# A nanobody against a TusA family sulfurtransferase

The nanobody covers the N-terminal end of a TusA family sulfurtransferase from Paracoccaceae: an opening loop, the strand that follows it, and parts of nearby strands and a helix. All structures and binding effects described here come from computation, and none was measured at the bench.

Target sequence: MLYDHHLDVKGALCPIPVIKAKKVLAKMSNGQRLLVETSDPVAQLDIPHMCQQFGFTLLEVEEVGGGHTFLVQK

Starting nanobody: QVKLEESGGGLVQAGRSLRLSCAASEHIDSLKDMGWFRQAPGKERESVAVIRLRRSTTSYADSVKGRFTISRDNAKKTLYLQMNSLKPEDTAVYYCAAIERRRTTFTSWGQGTQVTVSS

Predicted starting complex, target first:
């Protein structure tokens, strides 16, 4: 799926991936998509919870190597 | 900041092919992402194809899947878009864009190349 923004936070641990994703999403226009690459297992809980909490749409979750990539729409 | 220049646009009959090129001022390996975007008259600019350069992971708009192919030549510092089975709705100005390392958005853009597909 296509994206407008790309945040690579592989190697970062909780809470860094969510903090950085929130900062990017805050600057995005409505309807834009953010690709988030993570390696922290906790991101599987944190990113979906962030999306639910702030009303972002989680369009795709893909397992890649030992981590996950999230496609988030504002 | 990388400079990008598109070429290869033109007028072509529906069903034919074009290949767009995007020349970069620096090695593509120094970039995080590259992509092709297009803007038709009266419409907002839309993503067509993107590539994550580290793993060569490609993504396409549903409207071009199976017809368009994004590729690159690192030695030539060039990104390509092979456009097959062109349709009138593919008519647009096509832009090359890049995300530099340590950025999260496409901040480097070419000036665009016109593609016009006639019936």
């Amino acid at each position: 799926m296509l994206y407008d923004h790309h945040l690579d936070v592989k190697g970062a641990l909780c809470p860094i991936p969510v903090i950085k994703a929130k900062k990017v999403l805050a600057k995005m226009s409505n309807g834009q998509r953010l690709l988030v690459e993570t390696s922290d297992p906790v991101a599987q809980l944190d990113i979906p919870h962030m999306c639910q909490q702030f009303g972002f749409t989680l369009l795709e979750v893909e397992e890649v190597g030992g981590g996950h990539t999230f496609l988030v729409q504002k | 900041q990388v400079k990008l220049e598109e070429s290869g646009g033109g007028l072509v009959q529906a069903g034919r092919s074009l290949r767009l090129s995007c020349a970069a001022s620096e090695h593509i390996d120094s970039l995080k992402d590259m992509g092709w975007f297009r803007q038709a008259p009266g419409k907002e600019r839309e993503s067509v194809a993107v590539i994550r350069l580290r793993r060569s992971t490609t993504s396409y708009a549903d409207s071009v899947k199976g017809r368009f192919t994004i590729s690159r030549d690192n030695a030539k510092k060039t990104l390509y878009l092979q456009m097959n089975s062109l349709k009138p709705e593919d008519t647009a100005v096509y832009y090359c864009a890049a995300i530099e390392r340590r950025r999260t958005t496409f901040t480097s853009w070419g000036q665009g190349t016109q593609v016009t597909v006639s019936s």

Numbering is sequential along each chain, with no antibody scheme applied. Mutations are always in the nanobody. Each variant is made from, and compared with, the best design so far, called the baseline.

## 1. V50R and T104V

What follows from V50R with T104V? Framed by CDR2, V50 rests against target L2 and Y3. T104 in CDR3 contacts target H6, L7 and V24 and pairs with H6 through a backbone hydrogen bond.

Prediction: The variant is predicted to bind much worse. V104 keeps those contacts, and R50 even adds a hydrogen bond to target Y3's backbone. The contacts do not explain the loss, though crowding a charged side chain against hydrophobic ones may be costly.

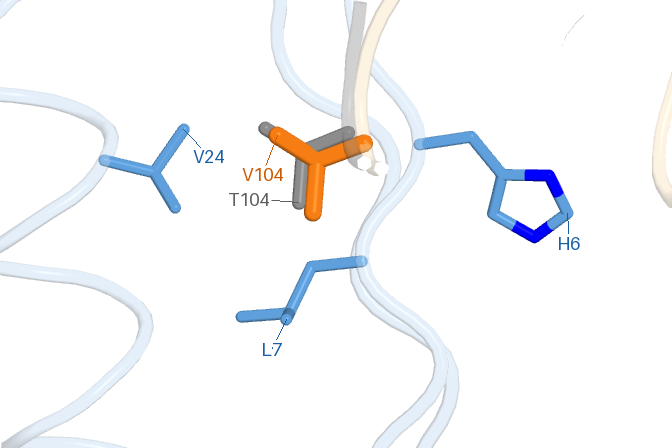
T104V with target H6, L7 and V24; in close-ups, old side chains are gray, new ones orange and target residues blue. The close-ups each come from a single predicted structure, whose polar contacts are dashed; a bond that most other predictions lack is treated as absent in the text.

## 2. S59N and I99G

How do S59N and I99G affect the complex? S59 in CDR2 hydrogen-bonds to the backbone of target M1 and lies against L2. I99 in CDR3 only grazes target H6.

Prediction: A large destabilization is predicted, with no reliable binding arrangement to inspect. Asparagine may fit poorly, or glycine may loosen CDR3.

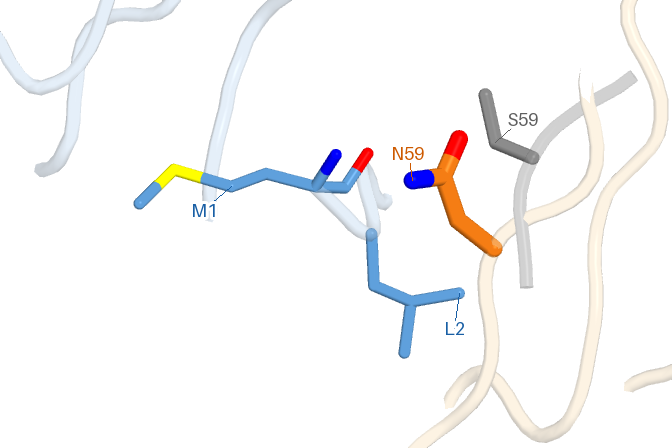
S59N beside target M1 and L2.

## 3. D33N, R55Y and S59W

What about D33N, R55Y and S59W together? D33 in CDR1 hydrogen-bonds to target Y3 and H6, R55 in CDR2 brushes target V64, and S59 holds the target's N-terminus.

Prediction: This combination is predicted to bind far worse. Its placement is uncertain, so the cause is too, although tryptophan demands much more room than serine.

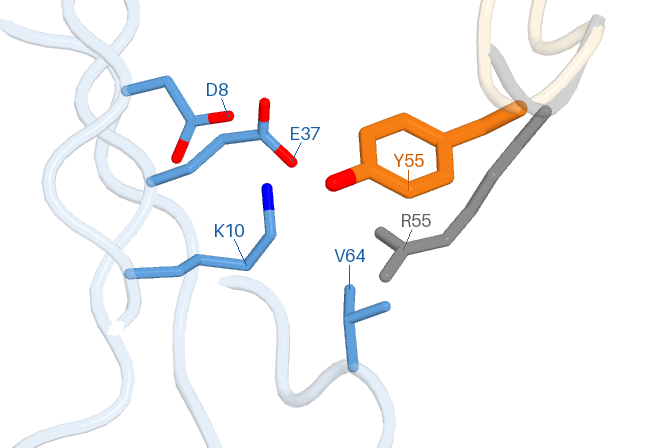
R55Y, laid onto the baseline's pose, with target D8, K10, E37 and V64.

## 4. R52I and T57R

What happens with R52I and T57R in CDR2? R52 lies against target Y3, H6 and L35 and forms a salt bridge with E37. T57 has no lasting target contact.

Prediction: The pair is predicted to stabilize the complex and becomes the baseline. I52 gives up the salt bridge but nestles against target Y3 and H6, while R57 forms salt bridges with target E60 and E62. Nanobody F106 also gains contact with Y3. Plausibly, isoleucine suits the ring-lined patch and arginine the acidic one, but their contributions cannot be separated.

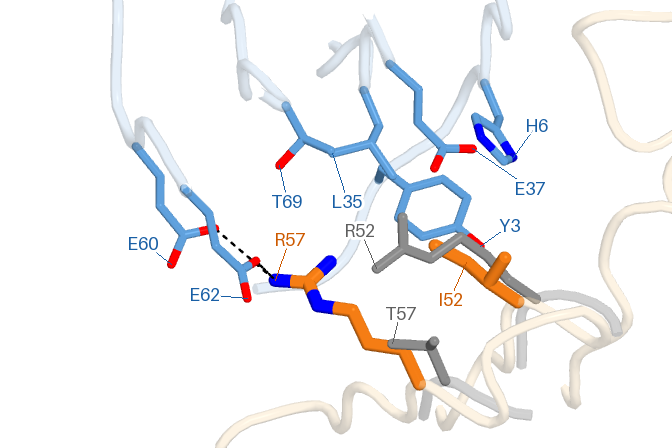
R52I and T57R with target Y3, H6, L35, E37, E60, E62 and T69.

## 5. K32Q, D33S and R54S

How does the nanobody fare with K32Q, D33S and R54S? K32 in CDR1 hydrogen-bonds to target H6's backbone, and D33 to Y3 and H6. R54 in CDR2 forms salt bridges with target D8 and E37 but sits near the positive K10.

Prediction: It is predicted to bind better, and all three mutations join the baseline. Q32 and S33 preserve the hydrogen bonds, while S54 hardly reaches the target. Nanobody I51 gains a backbone hydrogen bond to target Y3, and I99 settles against H6. Relieving repulsion and burying less charge may together outweigh the lost salt bridges.

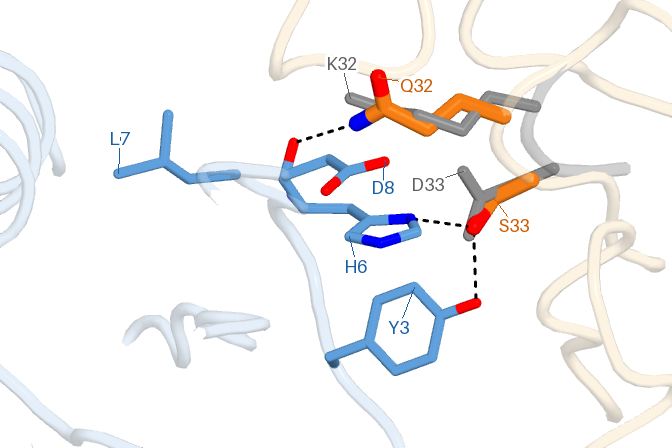
D33S and K32Q with target Y3, H6, L7 and D8.

## 6. R55K and S59V

What do R55K and S59V do? In this baseline, R55 forms a salt bridge with target E37 and leans on V64. S59 hydrogen-bonds to target M1's backbone.

Prediction: They are predicted to destabilize the complex greatly. K55 loses the salt bridge despite keeping its charge, and V59 still touches target M1 and L2 but lacks a hydroxyl to bond with. Nanobody I51's bond to Y3 also disappears. A new hydrogen bond from S54 to target E37 apparently cannot compensate.

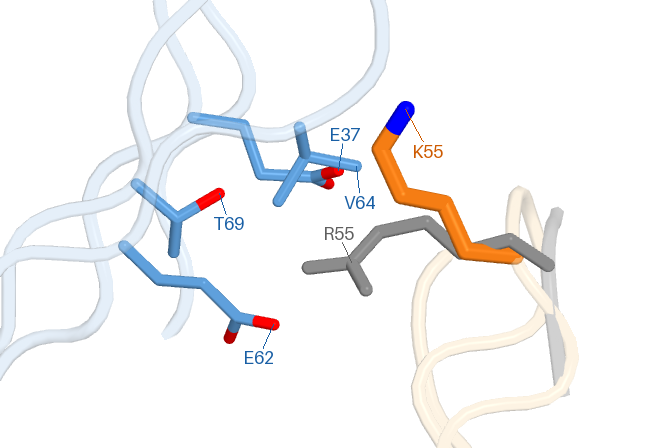
R55K with target E37, E62, V64 and T69.

## 7. V50Y and T104Y

What is the effect of V50Y with T104Y? V50 sits against target L2 and Y3, and T104 against H6, L7 and V24.

Prediction: Much worse binding is predicted. Y50 adds a hydrogen bond to target Y3's backbone, while Y104 keeps its backbone pairing and V24 contact but trades packing against H6 and L7 for H5. Nanobody I51 and I52 lose contacts with Y3, suggesting that the added bulk displaces neighbors.

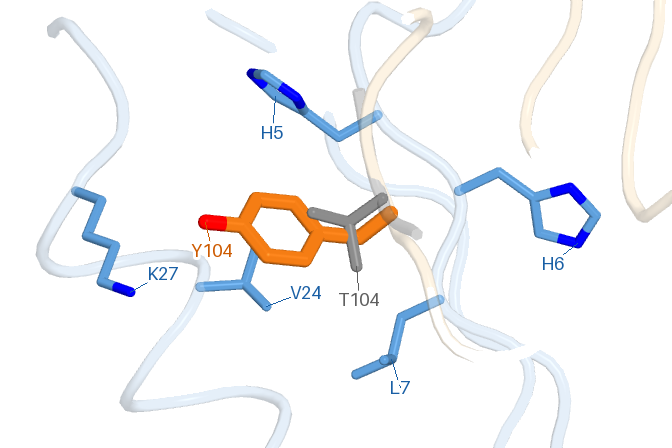
T104Y with target H5, H6, L7, V24 and K27.

## 8. T104Q

What does T104Q do alone? Threonine here pairs with target H6's backbone and touches L7 and V24.

Prediction: The variant is predicted to bind worse. Q104 makes the same contacts, so they offer no explanation. Threonine's compact, branched shape may better support strand-like pairing.

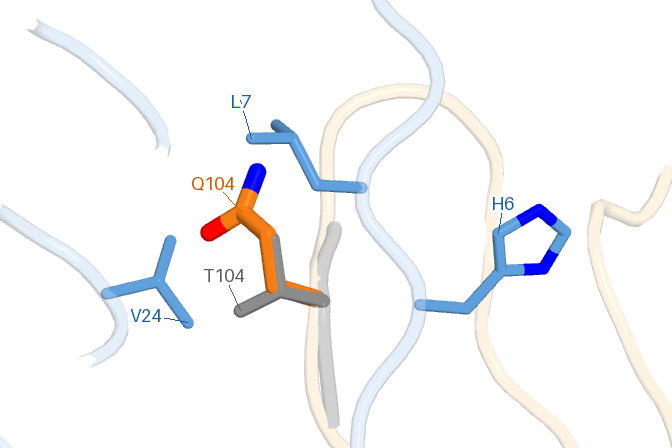
T104Q with target H6, L7 and V24.

## 9. R103G

Does R103G in CDR3 matter? R103 has only a glancing contact with target H6.

Prediction: Binding is predicted to stay about the same, and the baseline stands. G103 is equally peripheral. Nanobody T104 loses its packing against target H6 and L7, which hints that this packing has some leeway.

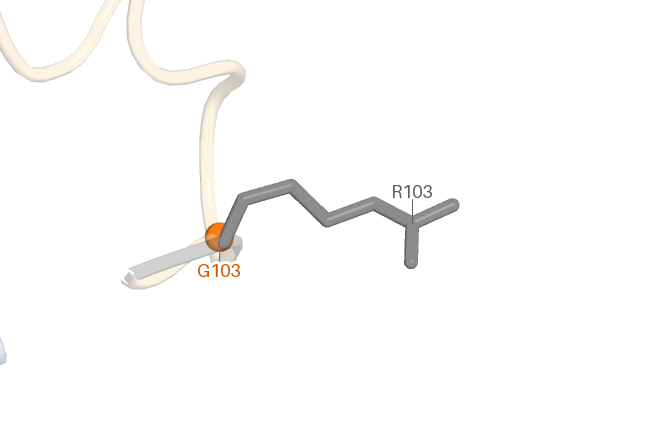
R103G, with no target residue close enough to draw.

## 10. D29S

What comes of D29S in CDR1? D29 makes no consistent contact with the target.

Prediction: The complex is predicted to be about as stable as before, and D29 stays. S29 also remains out of contact, probably leaving the interface undisturbed.

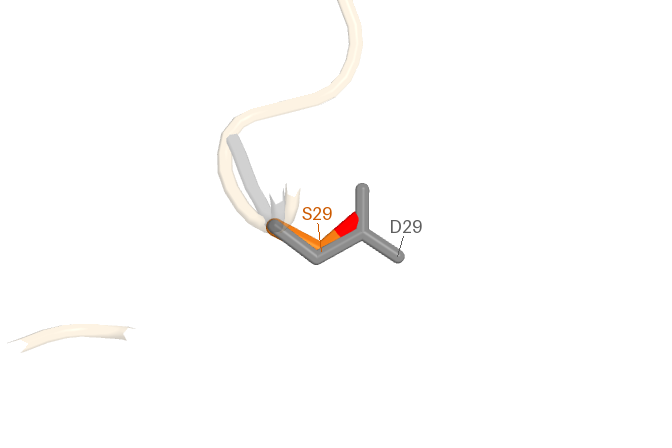
D29S, with no target residue near enough to show.

## 11. F106Y

How does the added hydroxyl of F106Y play out? F106 in CDR3 lies against target Y3 and D4.

Prediction: This single mutation is predicted to destabilize the complex severely. Y106 scarcely meets either residue. Nanobody T105 loses its hydrogen bond to target H5, and I99 its packing against H6. The hydroxyl may not fit, shifting the loop.

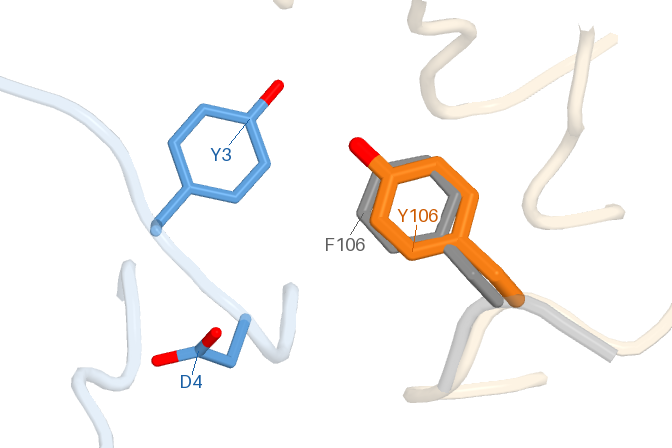
F106Y beside target Y3 and D4.

## 12. I51Y

What does I51Y change? I51 in CDR2 hydrogen-bonds to target Y3 through its own backbone.

Prediction: Worse binding is predicted. That bond is lost, as are the contacts of nanobody I52 with target H6 and F106 with D4, despite new ones to E37 and T69. The side chain at 51 probably helps position the backbone.

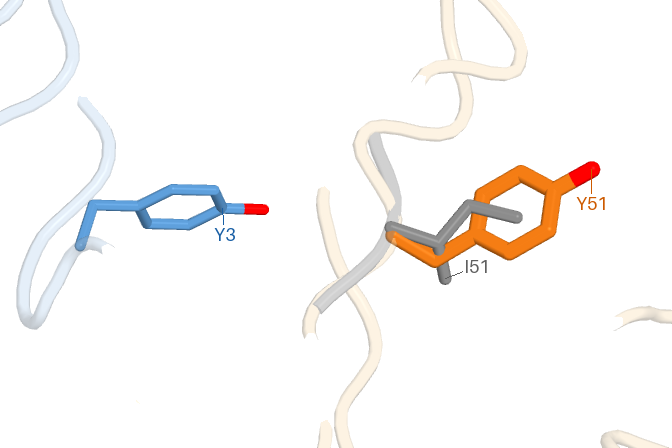
I51Y beside target Y3.

## 13. R55H, R57H and T105H

How do R55H, R57H and T105H compare with the baseline? R55 and R57 form salt bridges with target E37 and E62, respectively. T105 in CDR3 hydrogen-bonds to target H5.

Prediction: The trio is predicted to destabilize the complex. These bonds all vanish, and nanobody F106 leaves target Y3 and D4, although S54 and T104 gain hydrogen bonds. Histidine, shorter than arginine and mostly uncharged, is likely a poor partner for the glutamates.

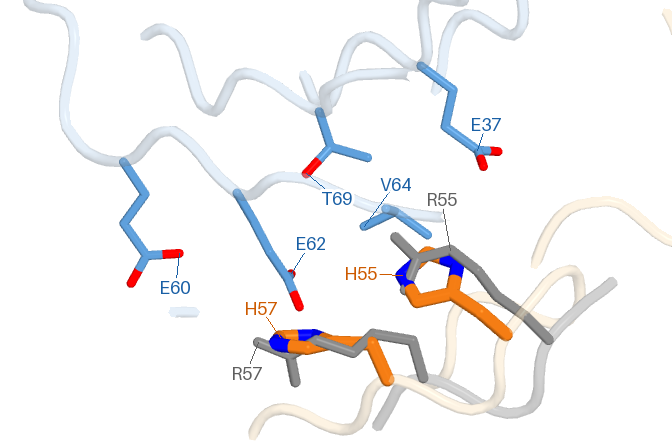
R55H and R57H with target E37, E60, E62, V64 and T69.

## 14. Q32K, I52R and T105P

What results from Q32K, I52R and T105P? Q32 bonds to target H6's backbone, I52 contacts Y3, H6 and L35, and T105 bonds to H5.

Prediction: The variant is predicted to bind far worse, and no dependable complex emerges. K32 and R52 were both in the starting design, which casts suspicion on the backbone-constraining proline without isolating it.

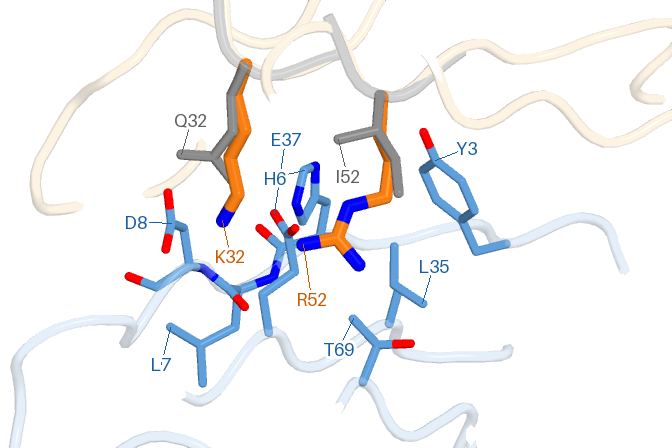
I52R and Q32K, laid onto the baseline's pose, with target Y3, H6, L7, D8, L35, E37 and T69.

## 15. I52L, T104N and T105F

Where do I52L, T104N and T105F lead? I52 contacts target Y3, H6 and L35, T104 meets H6, L7 and V24, and T105 hydrogen-bonds to H5.

Prediction: Together they are predicted to destabilize the complex strongly. L52 and N104 add hydrogen bonds, and F105 reaches target V24 and K27 while giving up the bond to H5. Nanobody Q32 and S33 lose their bonds to H6, and R55 its salt bridge with E37. The new contacts seem to come at the expense of the wider fit.

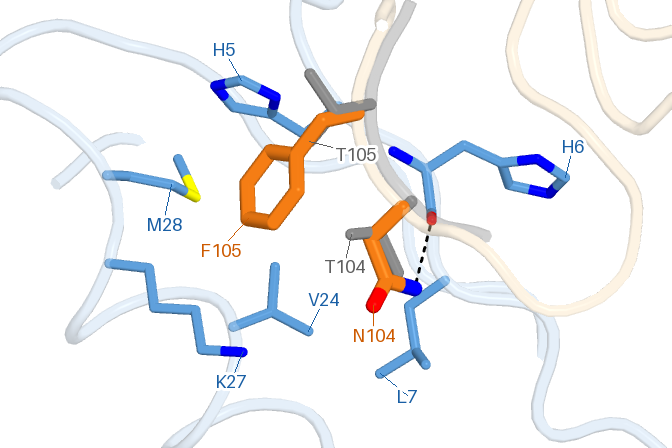
T104N and T105F with target H5, H6, L7, V24, K27 and M28.

## 16. I51L and S59I

How do I51L and S59I behave? I51's backbone bonds to target Y3, and S59 bonds to target M1's backbone.

Prediction: The pair is predicted to bind worse. I59 spreads across target M1, L2 and Y3, but both hydrogen bonds are gone, and nanobody I52 loses contact with H6. Extra hydrophobic contact appears not to replace them.

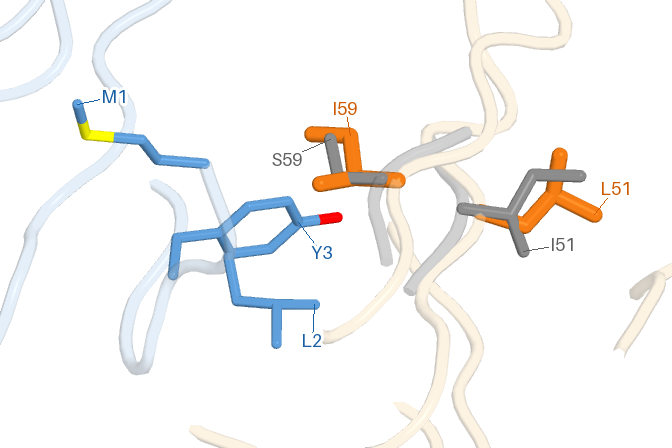
S59I and I51L with target M1, L2 and Y3.

## 17. T107D

What is the effect of T107D in CDR3? T107 has no persistent target contact.

Prediction: The mutation is predicted to stabilize the complex and enters the baseline. D107 makes no steady contact either, so any effect is presumably indirect, perhaps through loop shape or overall charge.

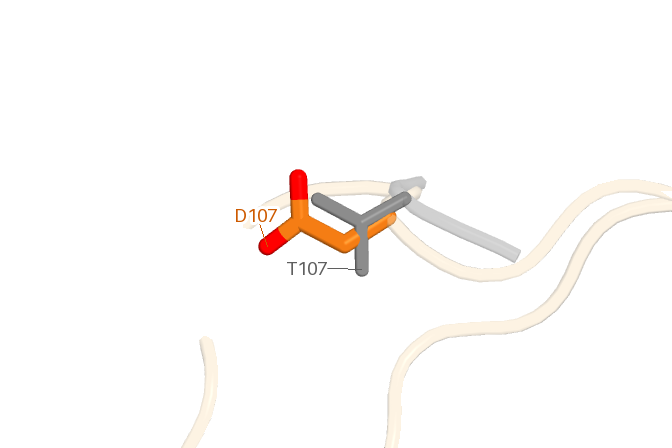
T107D, with no target residue within drawing range.

## What this target wants

The best design carries K32Q, D33S, R52I, R54S, T57R and T107D. It is predicted to bind far better than the start, with a confidently modelled interface.

Final nanobody: QVKLEESGGGLVQAGRSLRLSCAASEHIDSLQSMGWFRQAPGKERESVAVIILSRSRTSYADSVKGRFTISRDNAKKTLYLQMNSLKPEDTAVYYCAAIERRRTTFDSWGQGTQVTVSS

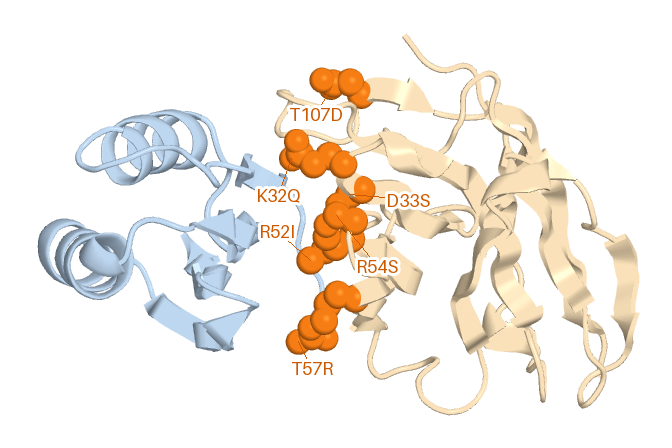
The whole final complex, with the target pale blue, the nanobody pale orange and changed side chains as orange spheres.

The predictions favor a close fit along target M1 to L7. Neutral polar Q32 and S33 provide hydrogen bonds around target Y3 and H6, while hydrophobic V50, I52 and F106 surround Y3. The backbones of I51 and T104 bond to Y3 and H6, and the small hydroxyl-bearing S59 and T105 bond to M1 and H5. Beside this stretch, arginines at 55 and 57 meet the target's acidic E37, E60 and E62.

The predictions disfavor tyrosine at 51 or 106 and glutamine at 104, each tested alone. Bulk at 50, replacing S59 or T105, and shortening the arginines at 55 and 57 also look risky, though these were tested only in combinations. Added contacts alone are a poor guide: the favored designs preserve the hydrogen bonds along the target's N-terminal stretch.